Researcher: The target is a DUF302 domain-containing protein from Candidatus Altiarchaeales archaeon IMC4, possibly a single domain of it.

Target sequence: MKNVEIFNAKTDKSAKDFIDCLKVSAKQSGFIVRDIHDMGHIFSENGIAVSDDFNYYMIQICNPEKAYKSLSDNPERGVLIPKFVMVFEDAKNKTTEIRFLNYNADFVKSLFEKDAAFQKSPPESCKTITKI

Starting minibinder: DEQEEQFEDLFNRLAERYDDVEGSSVPIEYQDGNVRETLLVDVALAKGKKAVGGVSRVDGKVRIALAYDDEDYPAVGNLTVEQAVAAVEEYDAQ

Predicted starting complex, target first:
């Protein structure tokens, strides 16, 4: 694996069905679905004409206890602690696509060279998320 | 298959209690070509509330969790079928 890559997965089910799956599956791994951003709705609220087939969600998942401890140890970690899963429908291929920024310890080290404790935790979270 | 057995047990127990119970599967194809499946049981409850149960494999073990349509009501995991039914009943009573 490169130090950072875009993880991908897909399903033939709707984004809504996948989000239901994500809520239950993330809990099994100690994560909660924190925020679900319906981007089509957000764009419409801002006066943008959004196509009916634009179905795009930005979903924050987190482990609140681990996040609190980590931010308490070093607040700068907040640049990498938020984990977002992108879920969008591809109307042409009739798939729901899942994307996630997946990175390893070397990537974290390149940004947090003096913070050895942080270099291990986010990669483990990334690995856990890719197994959901 | 234990996953299918637990799904059917959960579905049947909820269907004994509620009129609107739907089963479905969400197959997820991963970038390495593997496909994993979560089996979902959707339950319509009183006052327009909804709950979803998920039966999946996590590290080779079958796991059950519930999520709710109320964002203030957190998902619960590591449930037996009996515990999942009880949790649905508890949420319904809210």
């Amino acid at each position: 694996m490169k130090n950072v890559e875009i993880f991908n997965a897909k399903t033939d089910k709707s984004a809504k069905d996948f989000i239901d799956c994500l809520k239950v599956s993330a809990k099994q791994s100690g994560f909660i679905v924190r925020d679900i951003h319906d981007m089509g709705h957000i764009f419409s609220e801002n006066g943008i004409a959004v196509s009916d087939d634009f179905n795009y969600y930005m979903i924050q998942i987190c482990n609140p206890e681990k996040a609190y401890k980590s931010l308490s140890d070093n607040p700068e970690r907040g640049v990498l602690i938020p984990k977002f899963v992108m879920v969008f429908e591809d109307a042409k291929n009739k798939t729901t696509e899942i994307r996630f920024l997946n990175y390893n310890a070397d990537f974290v080290k390149s940004l947090f060279e003096k913070d050895a404790a942080f270099q291990k935790s986010p990669p483990e979270s990334c690995k856990t998320i890719t197994k959901i | 298959d234990e996953q299918e057995e637990q799904f059917e047990d959960l579905f049947n127990r909820l269907a004994e209690r509620y009129d609107d119970v739907e089963g479905s599967s969400v197959p997820i194809e991963y970038q390495d070509g593997n496909v994993r499946e979560t089996l979902l049981v959707d339950v319509a409850l009183a006052k327009g509330k909804k709950a979803v149960g998920g039966v999946s494999r996590v590290d080779g073990k079958v796991r059950i969790a519930l999520a709710y349509d109320d964002e203030d009501y957190p998902a619960v995991g590591n449930l037996t079928v009996e515990q999942a039914v009880a949790a649905v009943e508890e949420y319904d009573a809210q």

Modeller: All structures and binding effects discussed here are computed, not measured.

Researcher: What does glutamate in place of the binder's Ile28 do?

Modeller: It makes a far poorer predicted binder. Ile28, on the first strand, rests against the target's Phe18, and with glutamate the model finds no reliable complex. Burying a charge beside an aromatic ring is probably costly.

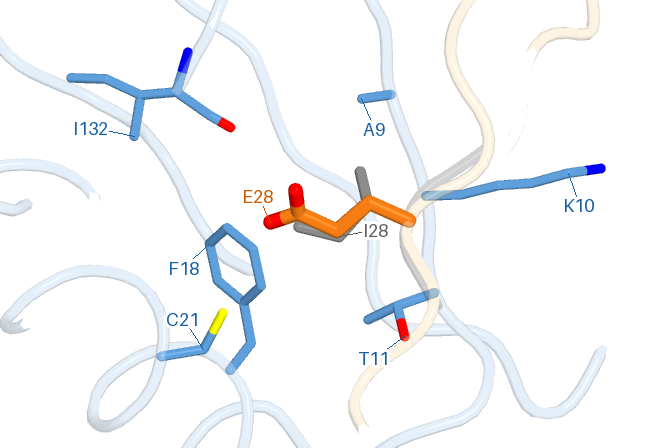
Glutamate in place of Ile28 near the target's Phe18 and Cys21, with the old side chain gray, the new one orange and target residues blue, as in all close-ups. Each close-up shows one of several predicted models, with close polar atoms joined by dashes; the discussion ignores those that don't recur across predictions.

Researcher: And alanine in place of Ser56, on the third strand?

Modeller: Predicted binding is about unchanged. Ser56 only grazes the target's Gln28, and alanine makes no lasting contact. A backbone hydrogen bond from the binder's Asn78 to Gln28 also goes, at little apparent cost.

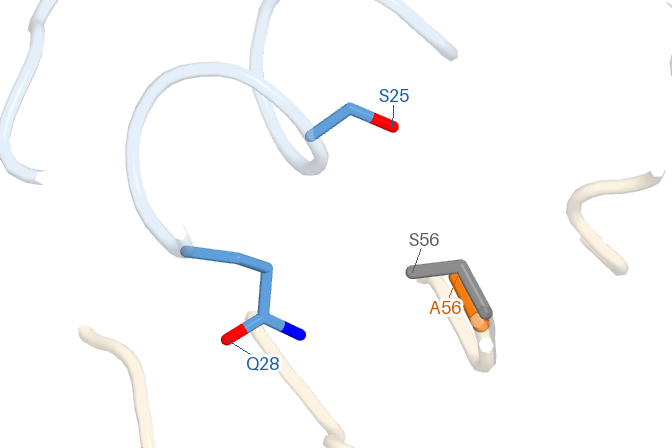
Alanine in place of Ser56, with the target's Ser25 and Gln28.

Researcher: What about glutamine in place of Ile28?

Modeller: That variant is much less likely to bind, by the model, and has no dependable pose. Glutamine is neutral, so charge alone cannot explain the glutamate result. The target's Phe18 seems to need a hydrophobic partner.

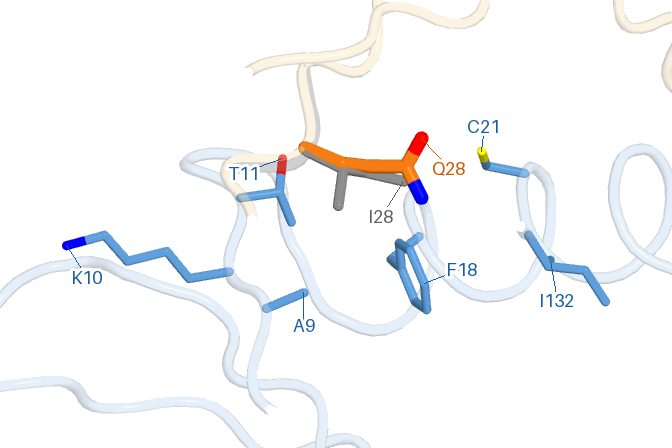
Glutamine in place of Ile28, with the target's Phe18 and Cys21.

Researcher: Proline in place of Gln31, in the loop after the first strand?

Modeller: It is about as likely to bind, by the model. Proline keeps the packing against the target's Phe7 and Asn8 but loses glutamine's hydrogen bonds to Asn8, which suggests they are dispensable. The starting sequence remains the working design.

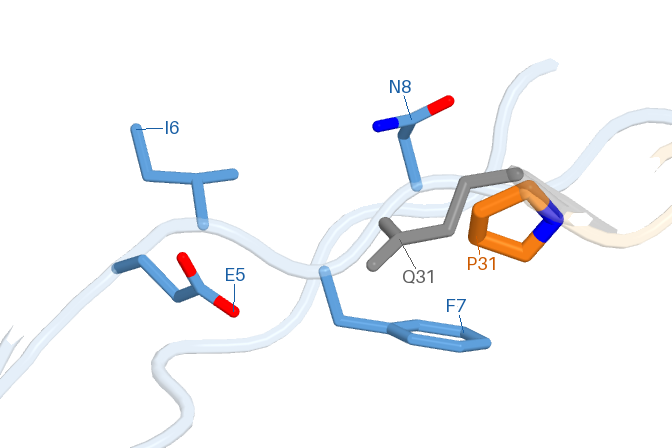
Proline in place of Gln31, with the target's Phe7 and Asn8.

Researcher: Arginine in place of Asp42, on the second strand?

Modeller: This is a far better predicted binder. Asp42 sits near the target's Asp20, where like charges should repel. Arginine instead forms salt bridges with both Asp17 and Asp20 on that helix. The variant becomes the working design.

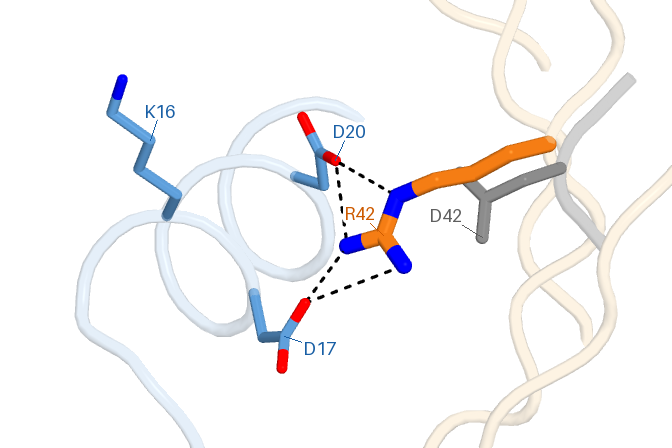
Arginine in place of Asp42, with the target's Asp17 and Asp20.

Researcher: What happens with asparagine in place of that Arg42?

Modeller: The prediction hardly moves. The salt bridges vanish and asparagine just brushes the target's Asp20, while the binder's Leu40 gains contact with the target's Cys21. So the earlier gain probably came mostly from removing a negative charge. Arg42 stays.

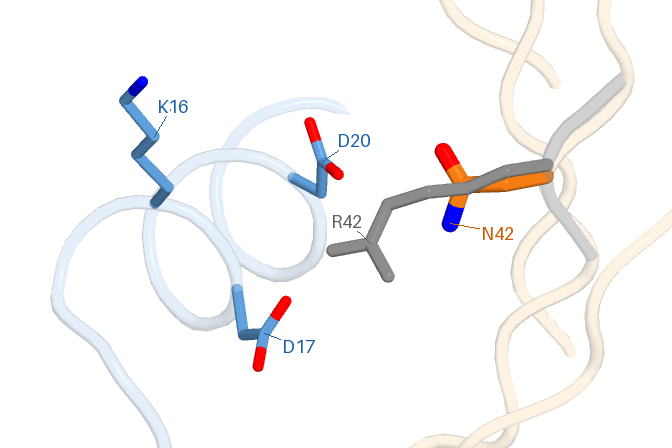
Asparagine in place of Arg42, with the target's Asp17 and Asp20.

Researcher: Tryptophan in place of Arg36, also on the second strand?

Modeller: Binding becomes far less likely, by the model. Arg36 hydrogen-bonds to the backbone of the target's Lys131, and the variant cannot be placed with confidence. A rigid, bulky ring may be unable to mimic arginine's flexible reach.

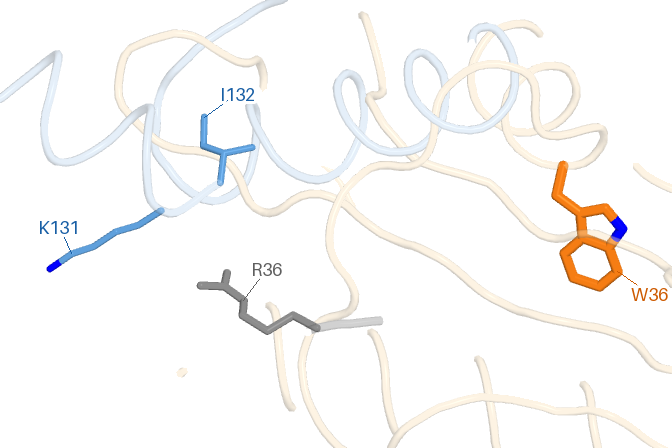
Tryptophan in place of Arg36, laid onto the earlier design's pose, with the target's Lys131 and Ile132.

Researcher: Serine in place of Val26, on the first strand?

Modeller: The result is a much poorer predicted binder. Valine packs against the target's Lys13, Asp17 and Cys21, whereas the smaller, polar serine reaches only Cys21. Contacts also shift at the binder's Leu40, Ser56 and Arg63, but lost hydrophobic packing is the likeliest cause.

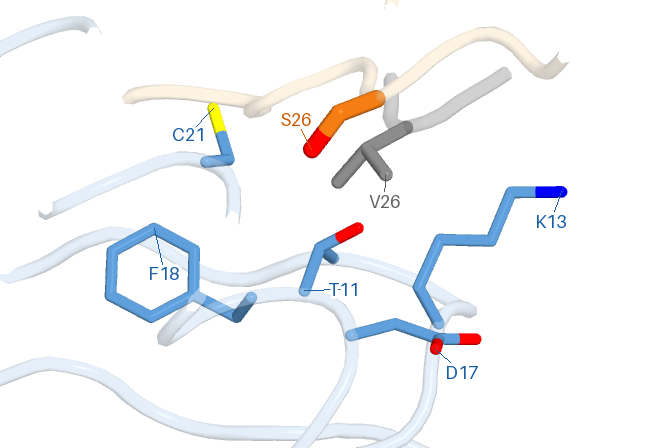
Serine in place of Val26, with the target's Lys13, Asp17 and Cys21.

Researcher: Glutamate in place of Tyr30, further along that strand?

Modeller: By the model, it is less likely to bind. Glutamate still touches the target's Phe7 but loses tyrosine's hydrogen bond to the Ile132 backbone. The binder's Arg36 picks up a bond there, while its Gln31 loses some bonding to the target's Asn8. An aromatic ring plausibly suits Phe7 better than a carboxylate does.

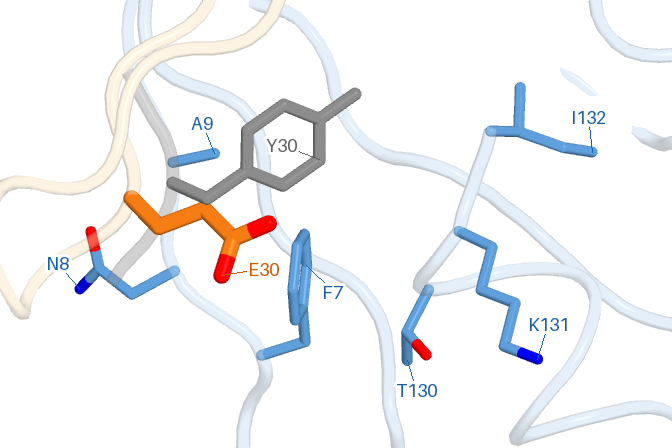
Glutamate in place of Tyr30, with the target's Phe7 and Ile132.

Researcher: Asparagine in place of Ala67, on the fourth strand?

Modeller: That gives a poorer predicted binder. Both residues lie against the target's Lys23, so the contacts do not explain the drop.

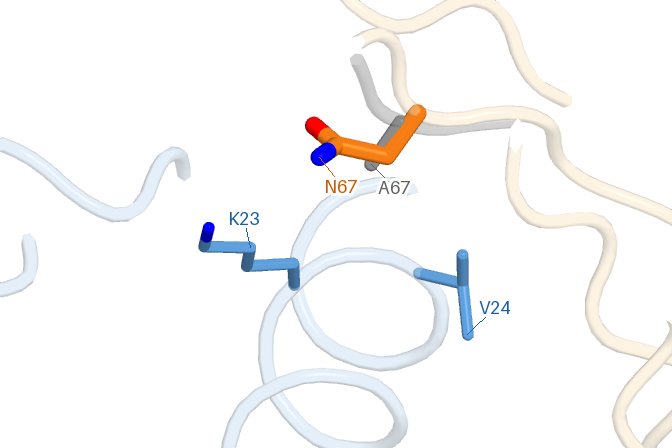
Asparagine in place of Ala67, with the target's Lys23 and Val24.

Researcher: And phenylalanine in place of its neighbour, Leu66?

Modeller: It is neither a better nor a poorer predicted binder. Either side chain only skims the target's Val24, so the ring apparently adds little. Leu66 stays.

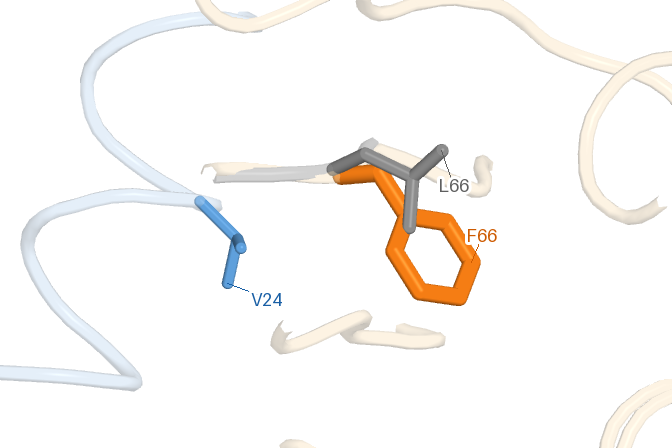
Phenylalanine in place of Leu66, with the target's Val24.

Researcher: What if asparagine in place of Val26, tyrosine in place of Glu29, valine in place of Thr38 and glutamine in place of Leu40 come together?

Modeller: The combination is far less likely to bind, by the model, and yields no trustworthy complex. In the working design, Glu29 pairs backbone to backbone with the target's Lys10, Thr38 touches its Cys21 and Leu40 its Asp20. Losing Val26 is a suspect, given the serine variant, but no substitution is isolated.

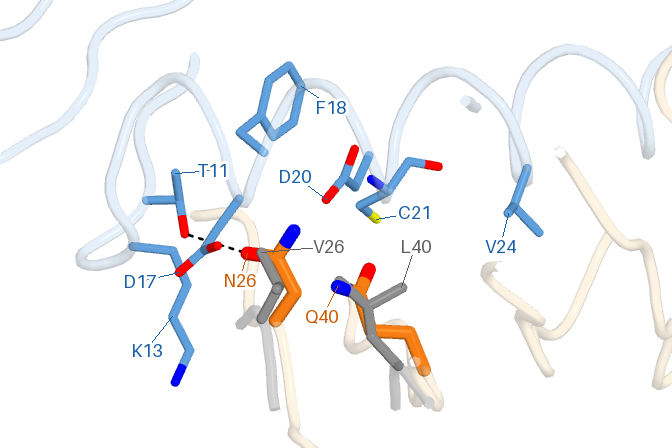
Asparagine in place of Val26 and glutamine in place of Leu40, with the target's Lys13, Asp17, Asp20 and Cys21.

Researcher: Phenylalanine in place of Gly54, on the third strand?

Modeller: A far poorer predicted binder results, with no convincing pose. Glycine makes only glancing contact with the target's Val24, but having no side chain may be what lets that helix approach. A ring would probably crowd it.

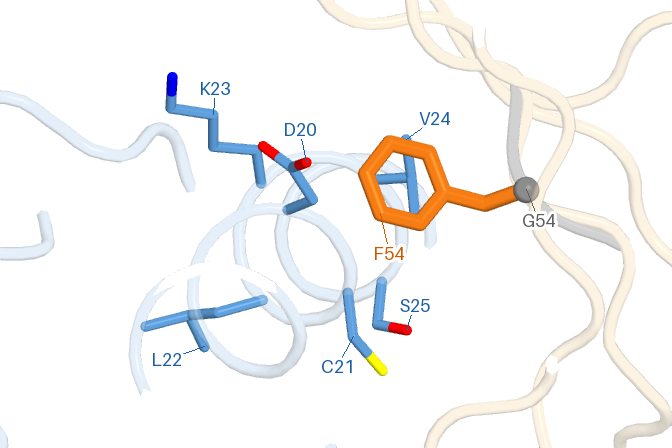
Phenylalanine in place of Gly54, laid onto the earlier design's pose, with the target's Cys21 and Val24.

Researcher: How about lysine in place of Val26, aspartate in place of Gln31, methionine in place of Leu66 and isoleucine in place of Val76?

Modeller: Together they make binding much less likely, by the model, and the pose is uncertain. Leu66 and the loop residue Val76 hardly meet the target, and Gln31 tolerates proline. That points tentatively to Lys26, which brings a positive charge to a packing site beside the target's Lys13.

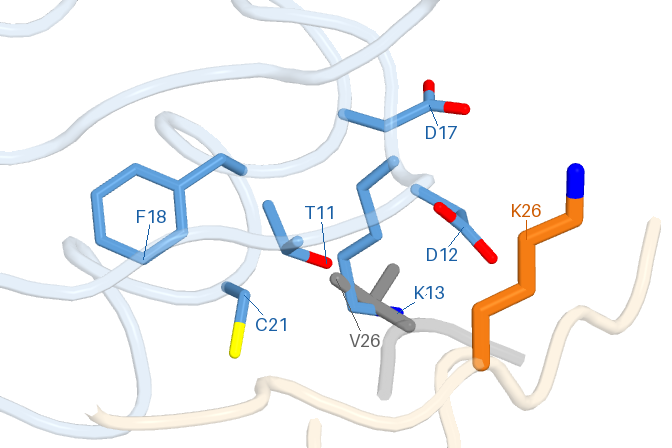
Lysine in place of Val26, with the target's Lys13, Asp17 and Cys21.

Researcher: Isoleucine in place of Thr38, on the second strand?

Modeller: This variant is a better predicted binder. Both residues pack against the target's Cys21, but isoleucine replaces a hydroxyl with more hydrocarbon, which probably suits that nonpolar side chain. The binder's Leu40 also gains contact with Cys21, while its Val26 loses touch with the target's Asp17. Ile38 joins Arg42 in the working design.

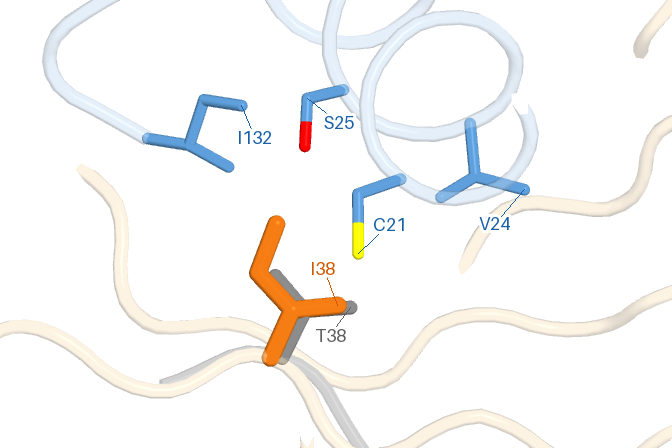
Isoleucine in place of Thr38, with the target's Cys21 and Val24.

Researcher: What of lysine in place of Ser24, leucine in place of Glu71, alanine in place of Gly77 and aspartate in place of Glu82?

Modeller: The model rates this one more likely to bind. Ser24, on the first strand, and Glu71, in a loop, have no stable target contacts. Now Lys24 forms a salt bridge with the target's Asp17, and Leu71 packs against its Asp35 and Ile36. Ala77, also in a loop, settles against the target's Lys27 and Gln28, which glycine only grazes. Position 82, in a helix, makes no lasting contact either way.

The binder's Tyr68 gains a backbone hydrogen bond to the target's Lys23, and Asn78 loses its bond to Gln28. The interface broadens, though no single substitution can be credited. All four enter the working design.

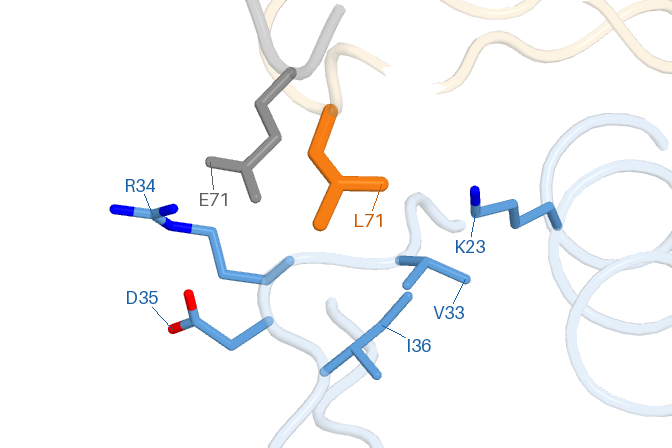
Leucine in place of Glu71, with the target's Asp35 and Ile36.

Researcher: And arginine in place of Lys24, aspartate in place of Glu29, and phenylalanine in place of both Gly53 and Leu66?

Modeller: That is a poorer predicted binder. Arg24 keeps the salt bridge to the target's Asp17 but not the packing, and the binder's Tyr68 loses its bond to Lys23. Asp29 preserves the contacts with the target's Lys10, and both phenylalanines only skim its Val24. Phe66 alone makes little difference earlier, but the cause here remains unresolved.

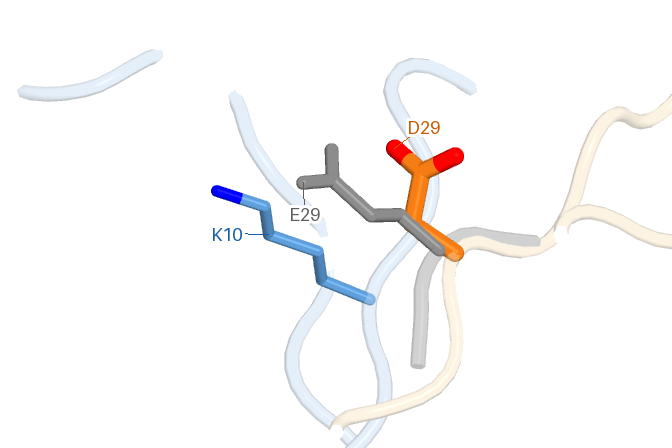
Aspartate in place of Glu29, with the target's Lys10.

Researcher: Glutamine in place of both Val26 and Arg36, lysine in place of Val52 and tyrosine in place of Leu66?

Modeller: By the model, this is far less likely to bind, and no reliable pose emerges. It gives up Val26, which packs against the target's Lys13 and Cys21, and Arg36, now bonded to the target's Ile132 backbone. Val52 lies against the target's Asp20, while Leu66 is marginal. Positions 26 and 36 are each sensitive alone, so either could contribute.

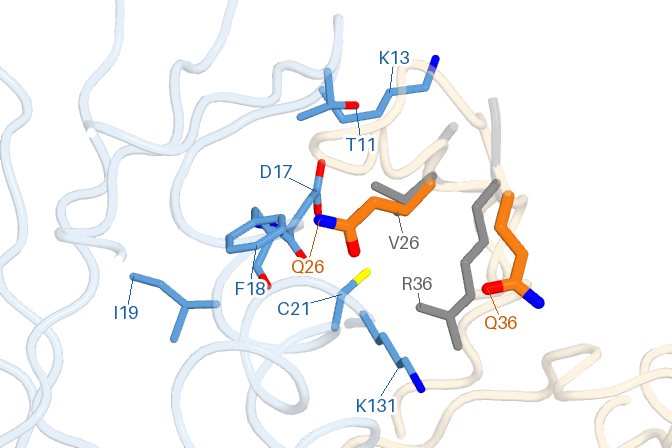
Glutamine in place of Val26 and Arg36, laid onto the earlier design's pose, with the target's Lys13, Cys21 and Lys131.

Researcher: Which design is best overall?

Modeller: The working design carrying Lys24, Ile38, Arg42, Leu71, Ala77 and Asp82. It is a far better predicted binder than the start, with a confidently modelled interface.

Final sequence: DEQEEQFEDLFNRLAERYDDVEGKSVPIEYQDGNVREILLVRVALAKGKKAVGGVSRVDGKVRIALAYDDLDYPAVANLTVDQAVAAVEEYDAQ

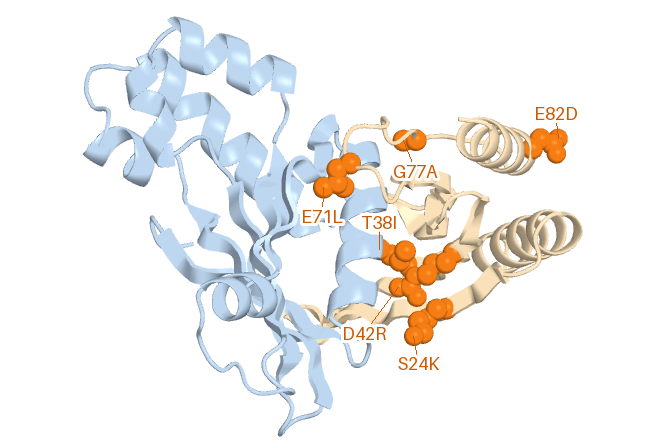
The final complex, with the target pale blue, the binder pale orange and side chains that differ from the start as orange spheres.

Researcher: What does this target want from a binder?

Modeller: The predictions favor a strand that pairs with the target's backbone around Lys10, with hydrophobic side chains at binder positions 26, 28 and 38 against the target's Phe18 and Cys21. They favor keeping Tyr30 by the target's Phe7, and Arg36 within hydrogen-bonding reach of the target's chain end.

Near the target's Asp17 and Asp20, binder position 42 does well positive or neutral. Lys24, Leu71 and Ala77 add contacts, but are supported only as a group with Asp82. Positions 31, 56 and 66 tolerate the single substitutions tried. The predictions argue against an acid at 30 or 42, polar residues at 26 or 28, a bulky ring at 36 or 54, and asparagine at 67.